# A minibinder against a Pseudomonas DUF7710 protein, substitution by substitution

We begin with a 72-residue minibinder that lays the strands of its sheet against the target, a DUF7710 domain-containing protein from Pseudomonas. Nothing here is measured in a lab: the structures are computed predictions, and so is the effect of each substitution.

Here is the starting binder: MRRRTYRVVLRFPTEEAREAARRALIEEFERRYGVRARKAGPWWVLRAEEARLYVGPDPGNSLYIEYIEIEQ

And here is the target, possibly a single domain of the full protein: MKYIWVFNGEMARFPSALFISLEDAKDWVNHNKLTGILTKYPVNIGIYDWAIKNSLFRPTEDKHNSSSFIGSFTCASMDHLHFEDGEED

Structure prediction before any mutation:
């Protein structure tokens, strides 16, 4: 399975960069003194589906199959790194 | 300088309970250290000189919490 690192800047509504290489992502964050989070996302699978596949979530109610639930699904425990002024926490 | 990191996942019976707990945790940190929470993607991020608090939603009405103590 392929993965990509997604950067979410602090106070930004949208991610601002995607990187295949963690080292390239860290260099970009460090160079620009960025504050935010890099999160490791699987490619070509939704996070809802990924979480079920990895036994991190099991739908048990009808609302768990709704479009709004699936489309807004989040998993903070995915691999991630926090940054402040370009430096990893 | 020395850091200690605590990581915990807390599960709640409902989404409402999880959201109430998240709010209470964030407000307590804000009150204790005189800082304001900020957002980064799905995370609430709080930074004080003495500590960091990161709070994000996890599946199953859970909160994923990272707390870092910083010794001067």
């Amino acid at each position: 399975m392929k993965y990509i690192w997604v950067f979410n800047g602090e106070m930004a509504r949208f991610p601002s960069a995607l990187f295949i290489s963690l080292e390239d992502a860290k260099d970009w964050v460090n160079h620009n003194k960025l504050t935010g989070i890099l999160t490791k996302y699987p490619v070509n699978i939704g996070i809802y589906d990924w979480a079920i596949k990895n036994s991190l979530f099991r739908p048990t109610e009808d609302k768990h199959n709704s479009s709004s639930f699936i489309g807004s699904f989040t998993c903070a425990s995915m691999d991630h790194l926090h940054f402040e002024d370009g430096e990893e926490d | 300088m020395r850091r200690r990191t605590y990581r915990v996942v807390l599960r709640f019976p409902t989404e409402e309970a999880r959201e109430a707990a998240r709010r209470a945790l964030i407000e307590e940190f804000e009150r204790r250290y005189g800082v304001r929470a900020r957002k980064a993607g799905p995370w609430w991020v709080l930074r004080a000189e003495e500590a960091r608090l990161y709070v994000g939603p996890d599946p199953g009405n859970s909160l994923y919490i990272e707390y870092i103590e910083i010794e001067q």

Let's walk across the interface. In strand 2, binder R38 forms a salt bridge with target E10, and the backbone of binder K39 pairs with that of target M11. The binder's R3, R47 and R52 make further salt bridges among the target's E10, E84 and D89. Binder W43, Y54, Y64 and E66 gather around the target histidines H80 and H82. In strand 4, binder P57 and D58 hydrogen-bond to the target loop carrying A76 and S77, while binder P59 rests on target F57, F73 and C75.

Each round is compared with the reference, meaning the best design so far. For now, that is the starting sequence.

## Round 1: Y54F

The sequence containing Y54F is predicted to bind about as tightly as the reference. Removing the hydroxyl from this strand 4 tyrosine costs the hydrogen bond to target D89, but the ring still lies against target H82. That bond seems dispensable here. With no gain, the reference keeps its tyrosine.

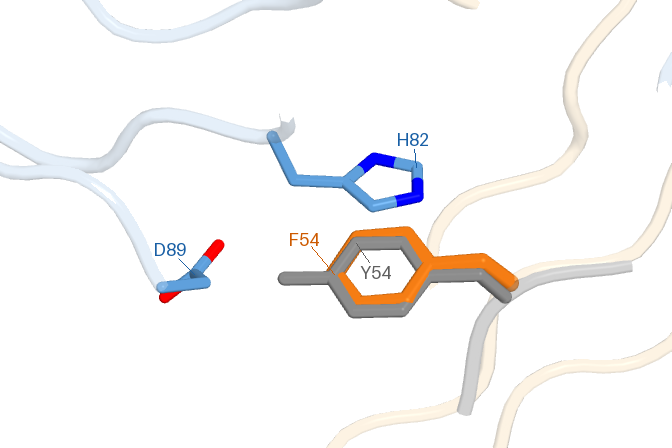
Binder Y54F, with the old side chain in gray, the new one in orange, and target H82 and D89 in blue. Each close-up shows one of several predicted models, with close polar atoms joined by dashes; some don't hold up in repeat predictions, and the text doesn't count them.

## Round 2: E66V

Owing to E66V, the modelled complex weakens. From strand 5, the glutamate hydrogen-bonds to target H80 and H82. Valine is shorter, has no polar group to offer, and only grazes the histidines. The lost bonds are the likely cost, and E66 stays.

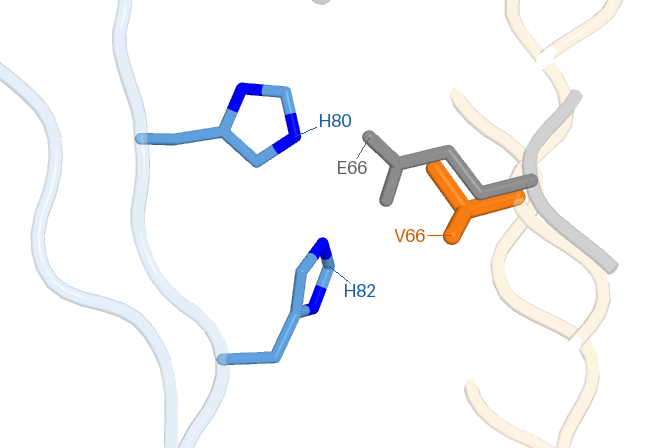
Binder E66V beside target H80 and H82.

## Round 3: R3E

Should R3E be made, recognition of the target is expected to deteriorate. The strand 1 arginine pairs with target D89, whereas glutamate finds no lasting partner. Elsewhere, binder G41 gains a backbone hydrogen bond with target A12, and binder D58 loses its packing against target S77. Replacing an attraction with a like charge plausibly explains the decline, and R3 remains.

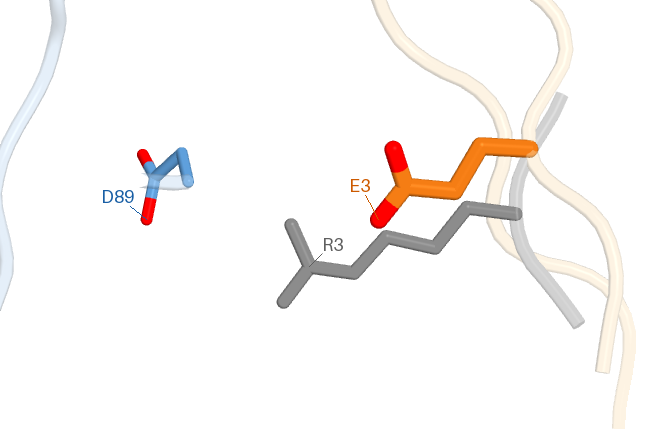
Binder R3E with target D89.

## Round 4: W43M

We assess W43M, and the binder outperforms the reference in the prediction. Methionine in strand 3 touches the same target residues as tryptophan: I37, A76, H80 and H82. Binder R47 even loses its salt bridge to target E84, so the contacts don't explain the gain. Perhaps a slim, flexible side chain settles into this space more easily than a rigid ring system. W43M becomes part of the reference.

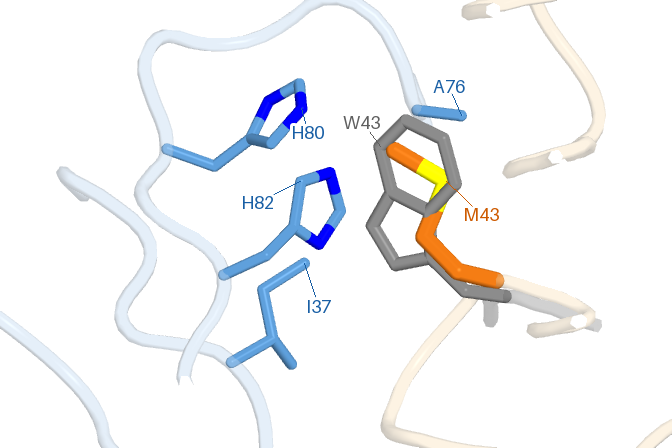
Binder W43M among target I37, A76, H80 and H82.

## Round 5: R47K

The sequence containing R47K is predicted to bind more loosely. In the reference, this strand 3 arginine bridges to target E10 and leans on target E84. Lysine keeps the E84 contact and forms its salt bridge there, giving up E10, while binder R52 picks up target D89. Positive charge alone appears insufficient; arginine's reach and broad hydrogen-bonding head may matter. We keep R47.

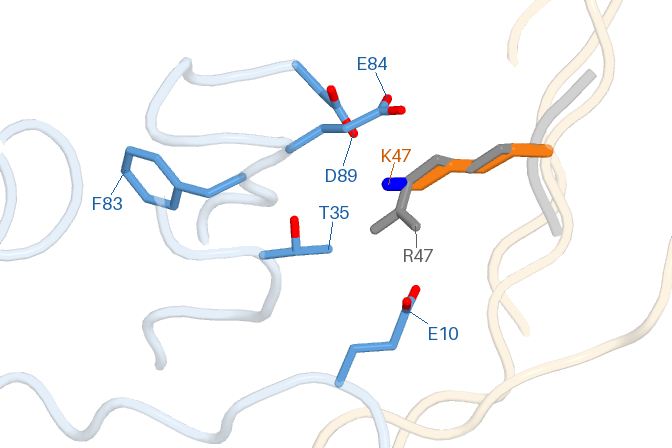
Binder R47K with target E10, T35, F83, E84 and D89.

## Round 6: K39F

Owing to K39F, the computed complex weakens greatly. Yet this strand 2 position keeps its backbone hydrogen bond with target M11, and binder R47 regains its salt bridge to target E84. Nothing in these contacts accounts for so large a drop. The lysine stays.

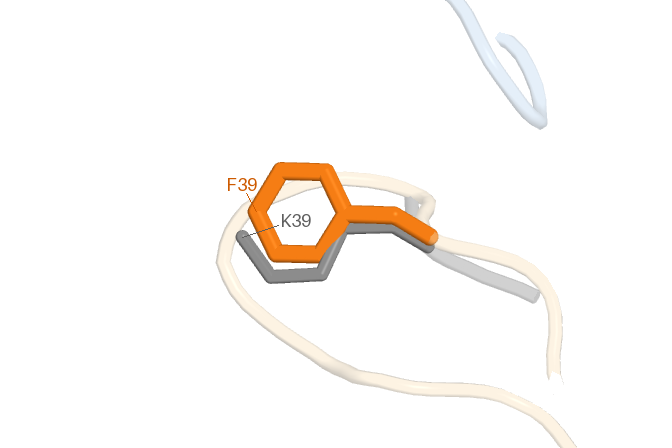
Binder K39F, with no target residue near enough to be drawn.

## Round 7: Y54F

Should Y54F be made now, with M43 in place, predicted recognition improves. As before, the ring stays on target H82 and the hydrogen bond to target D89 goes. This time, though, binder R47 gains salt bridges with target E84 and D89, plus a hydrogen bond to the backbone of target F83.

One reading is that removing the hydroxyl frees D89 for the arginine. Only W43M separates this sequence from the one in round 1, so the value of Y54F depends on its background. The reference is now W43M+Y54F.

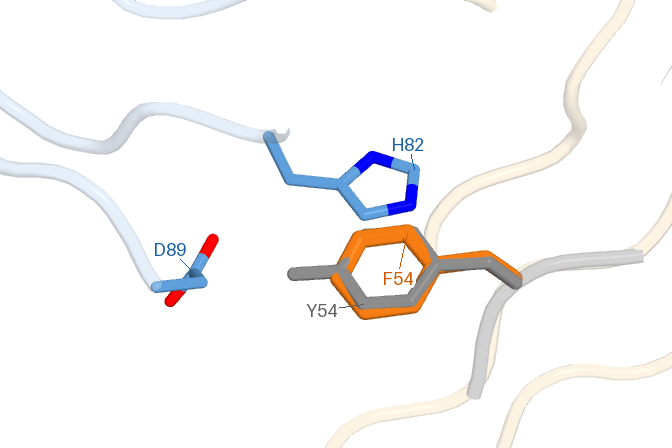
Binder Y54F next to target H82 and D89.

## Round 8: R38K

We assess R38K, and the modelled binder performs much like the reference. In strand 2, lysine does what arginine does, lying against target E10 and M11 and pairing with the charge of E10. Either long, positive side chain seems adequate here, unlike at binder position 47. The reference is unchanged.

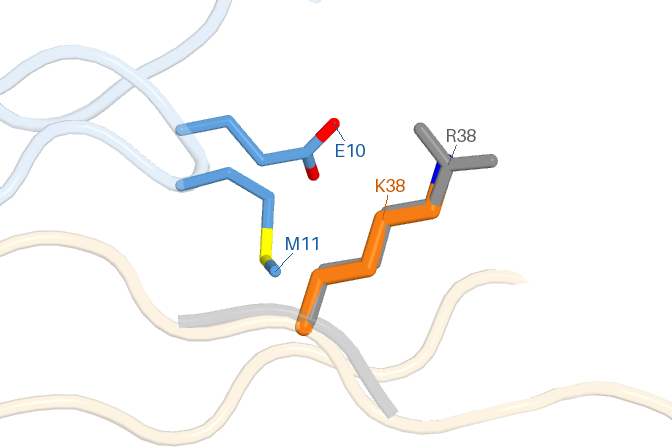
Binder R38K alongside target E10 and M11.

## Round 9: K39F

The sequence containing K39F, now on the W43M+Y54F background, is again predicted to bind more loosely. The backbone bond to target M11 survives, the ring adds packing against target M11 and A12, and binder A40 gains contact with target I37. So added contact need not mean a better design, and the cause of the loss remains unclear. We leave this substitution behind.

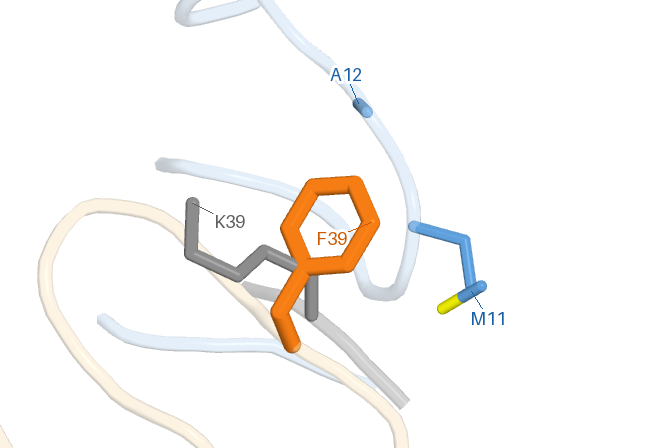
Binder K39F with target M11 and A12.

## Round 10: K39Q

Owing to K39Q, the predicted complex weakens. Glutamine also preserves the backbone bond to target M11. Nearby, binder A40 meets target I37 and binder V45 meets target E10, while binder M43 slips off target H82. Both glutamine and phenylalanine remove a positive charge, so lysine may help through longer-range attraction to this acidic site, though it shows no salt bridge. K39 is retained.

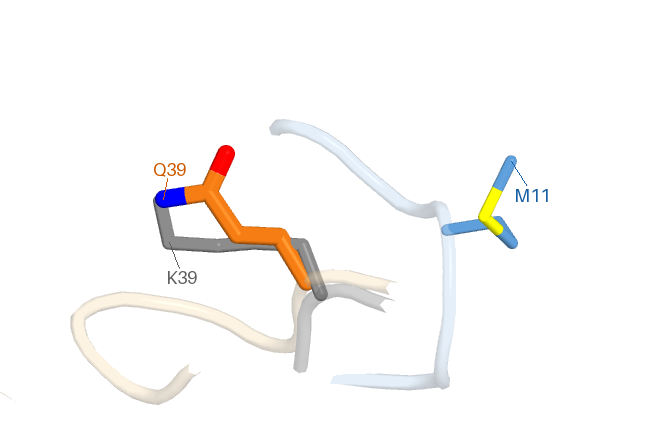
Binder K39Q beside target M11.

## Round 11: R52H

Should R52H be made, recognition is expected to continue essentially unaltered. In the current reference, this strand 4 arginine forms salt bridges with target E84 and D89; histidine makes just a hydrogen bond to D89. The position may be forgiving because binder R47 already engages those acids. With nothing gained, R52 stays.

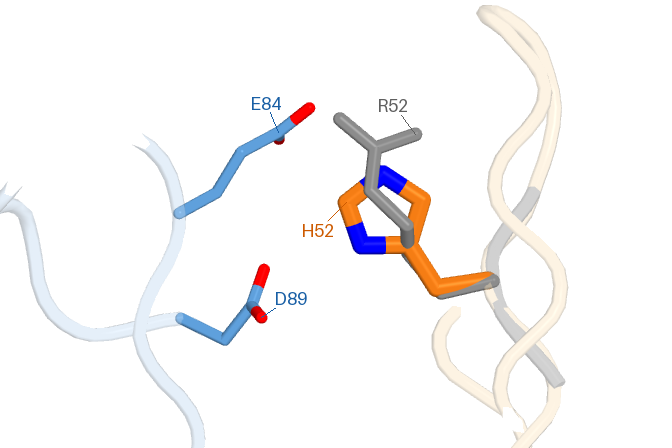
Binder R52H with target E84 and D89.

## Round 12: P59I

We assess P59I, and the binder falls far below the reference in the prediction. The strand 4 proline nestles against target F57, F73 and C75. Isoleucine keeps these and adds target L56. Binder A40 and V45 gain packing too, although binder R52 loses its bridge to target D89. The local contacts don't explain the fall. Proline's ring restricts the backbone, and it may hold the neighboring binder P57 and D58 in shape for their hydrogen bonds. We keep P59.

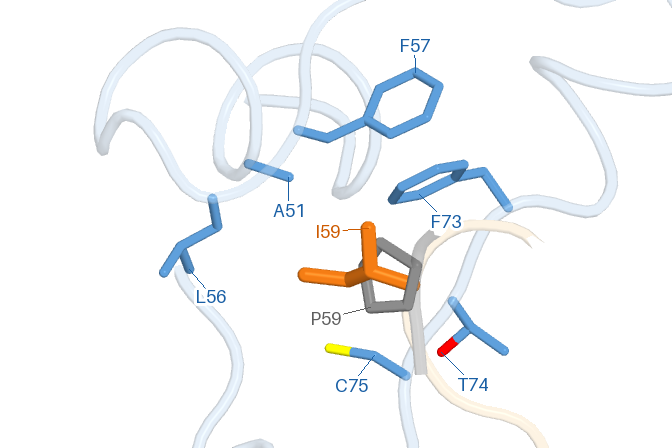
Binder P59I among target A51, L56, F57, F73, T74 and C75.

## Round 13: R47E

The sequence containing R47E is predicted to bind far more loosely. The reference arginine bridges to target E84 and D89 and hydrogen-bonds to the backbone of target F83. With glutamate, the binder cannot be placed reliably on the target, so we have no new contacts to read. Repulsion from the target's acids is the natural inference, and R47 remains.

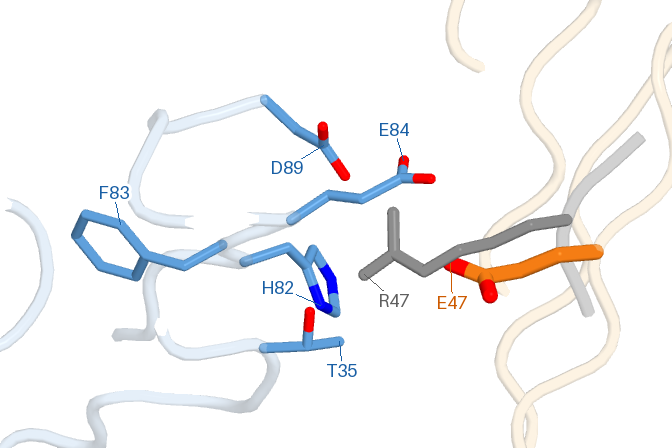
Binder R47E with target T35, H82, F83, E84 and D89.

## Round 14: E66D

Owing to E66D, the modelled complex weakens sharply. Aspartate has glutamate's charge but is one carbon shorter. The hydrogen bonds to target H80 and H82 vanish, leaving a faint touch on H82, and binder R52 loses its bridge to target D89. Together with E66V, this suggests that the histidines need a hydrogen-bonding partner of the proper length. E66 stays.

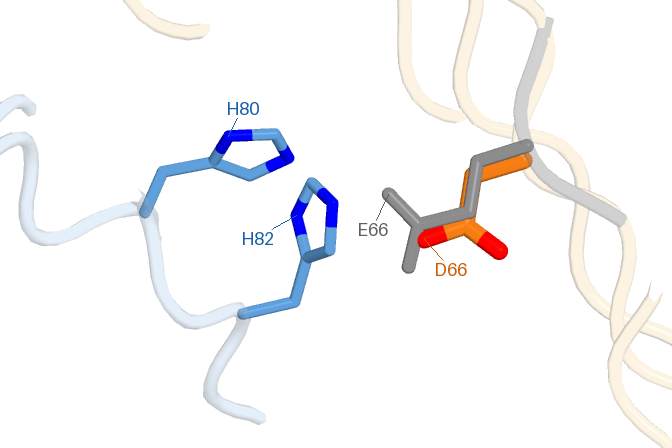
Binder E66D near target H80 and H82.

## Round 15: Y64E

Should Y64E be made, predicted recognition deteriorates severely. The strand 5 tyrosine spreads across target A76, S77 and H80, while glutamate reaches only A76. Binder M43 also loses touch with target H80. A new salt bridge from binder E15 to target K63 and extra packing by binder A40 do not compensate. The ring's broad surface is probably what is missed, and we keep Y64.

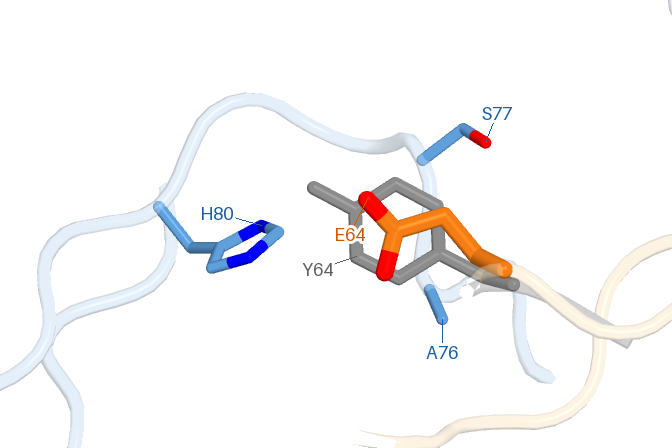
Binder Y64E with target A76, S77 and H80.

## Round 16: Y64T

We assess Y64T, and the computed binder underperforms the reference. Threonine merely brushes target A76 and S77 and misses target H80. The changes elsewhere match those of Y64E, including binder M43 parting from H80. Since a neutral replacement also loses ground, the missing ring looks like the shared cause, with glutamate's charge perhaps an added penalty. The tyrosine remains.

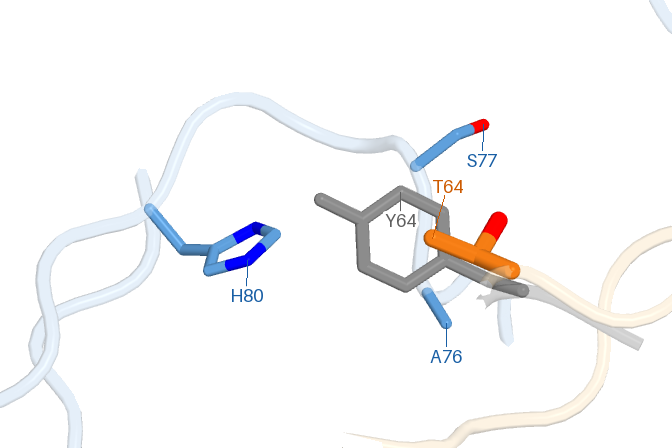
Binder Y64T beside target A76, S77 and H80.

## Round 17: P59L

The sequence containing P59L is predicted to bind much more loosely. Leucine keeps target C75 and reaches target L56, but lets go of F57 and F73. The disturbance spreads: binder R38 loses its hold on target E10, and binder R52 its bridge to target D89, although binder A40 and V45 gain packing. As with isoleucine, being hydrophobic is not enough, which points to proline's compact shape or rigidity. P59 stays.

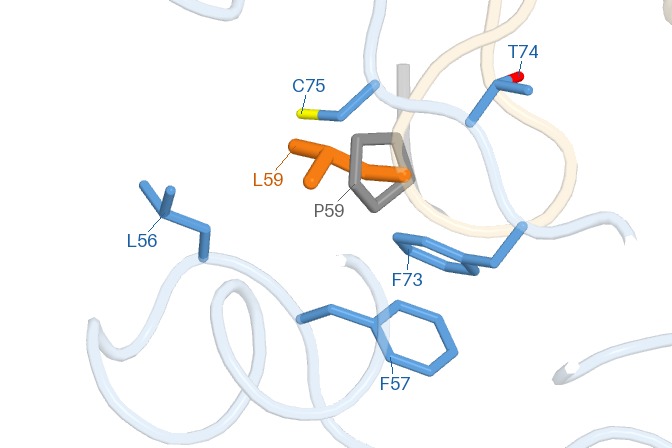
Binder P59L among target L56, F57, F73, T74 and C75.

## Round 18: P42N

Owing to P42N, the predicted complex strengthens. This proline sits in a binder loop just before M43 and touches target A76. Asparagine keeps that contact and also reaches target T74, both packing against it and forming a hydrogen bond. A small polar residue suits a threonine neighbor, and the new bond is a likely source of the gain, though a freer backbone may contribute. P42N joins the reference.

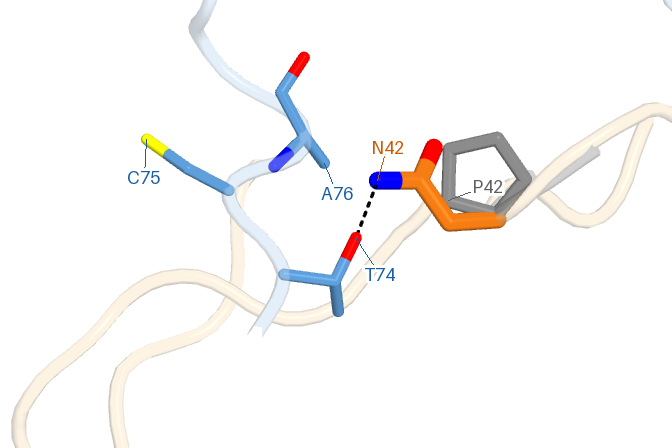
Binder P42N with target T74, C75 and A76.

## P42N+W43M+Y54F

The best design overall carries P42N+W43M+Y54F. It is predicted to be far better than the start, and its interface is modelled with confidence.

Here is its sequence: MRRRTYRVVLRFPTEEAREAARRALIEEFERRYGVRARKAGNMWVLRAEEARLFVGPDPGNSLYIEYIEIEQ

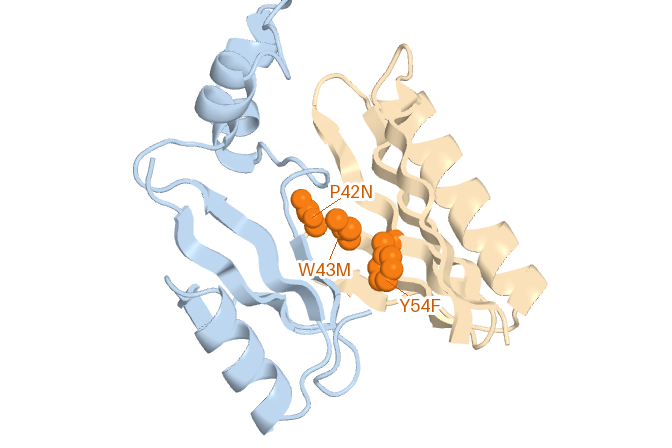
The whole final complex, with the target in pale blue, the binder in pale orange, and the side chains of P42N+W43M+Y54F as orange spheres.

So what does this target want from a binder? Around target H80 and H82, the predictions favor a flexible methionine at binder position 43, phenylalanine at 54 once that methionine is present, tyrosine's broad ring at 64, and the full reach of glutamate at 66. Along the target loop from F73 to S77, they favor asparagine at binder position 42, the hydrogen bonds of binder P57 and D58, whose replacement is untested, and proline at 59.

Toward the target's acidic E10, E84 and D89, they favor positive charge, above all arginine at binder position 47. Binder R3 is worth keeping, as is K39, whose backbone pairs with target M11. There is some freedom at binder position 38, which accepts lysine, and at 52, which accepts histidine.

In the binder, the predictions argue against glutamate at 3 or 47, neutral replacements at 39, shorter side chains at 66, losing the ring at 64, and trading the proline at 59 for a bulkier hydrophobic residue.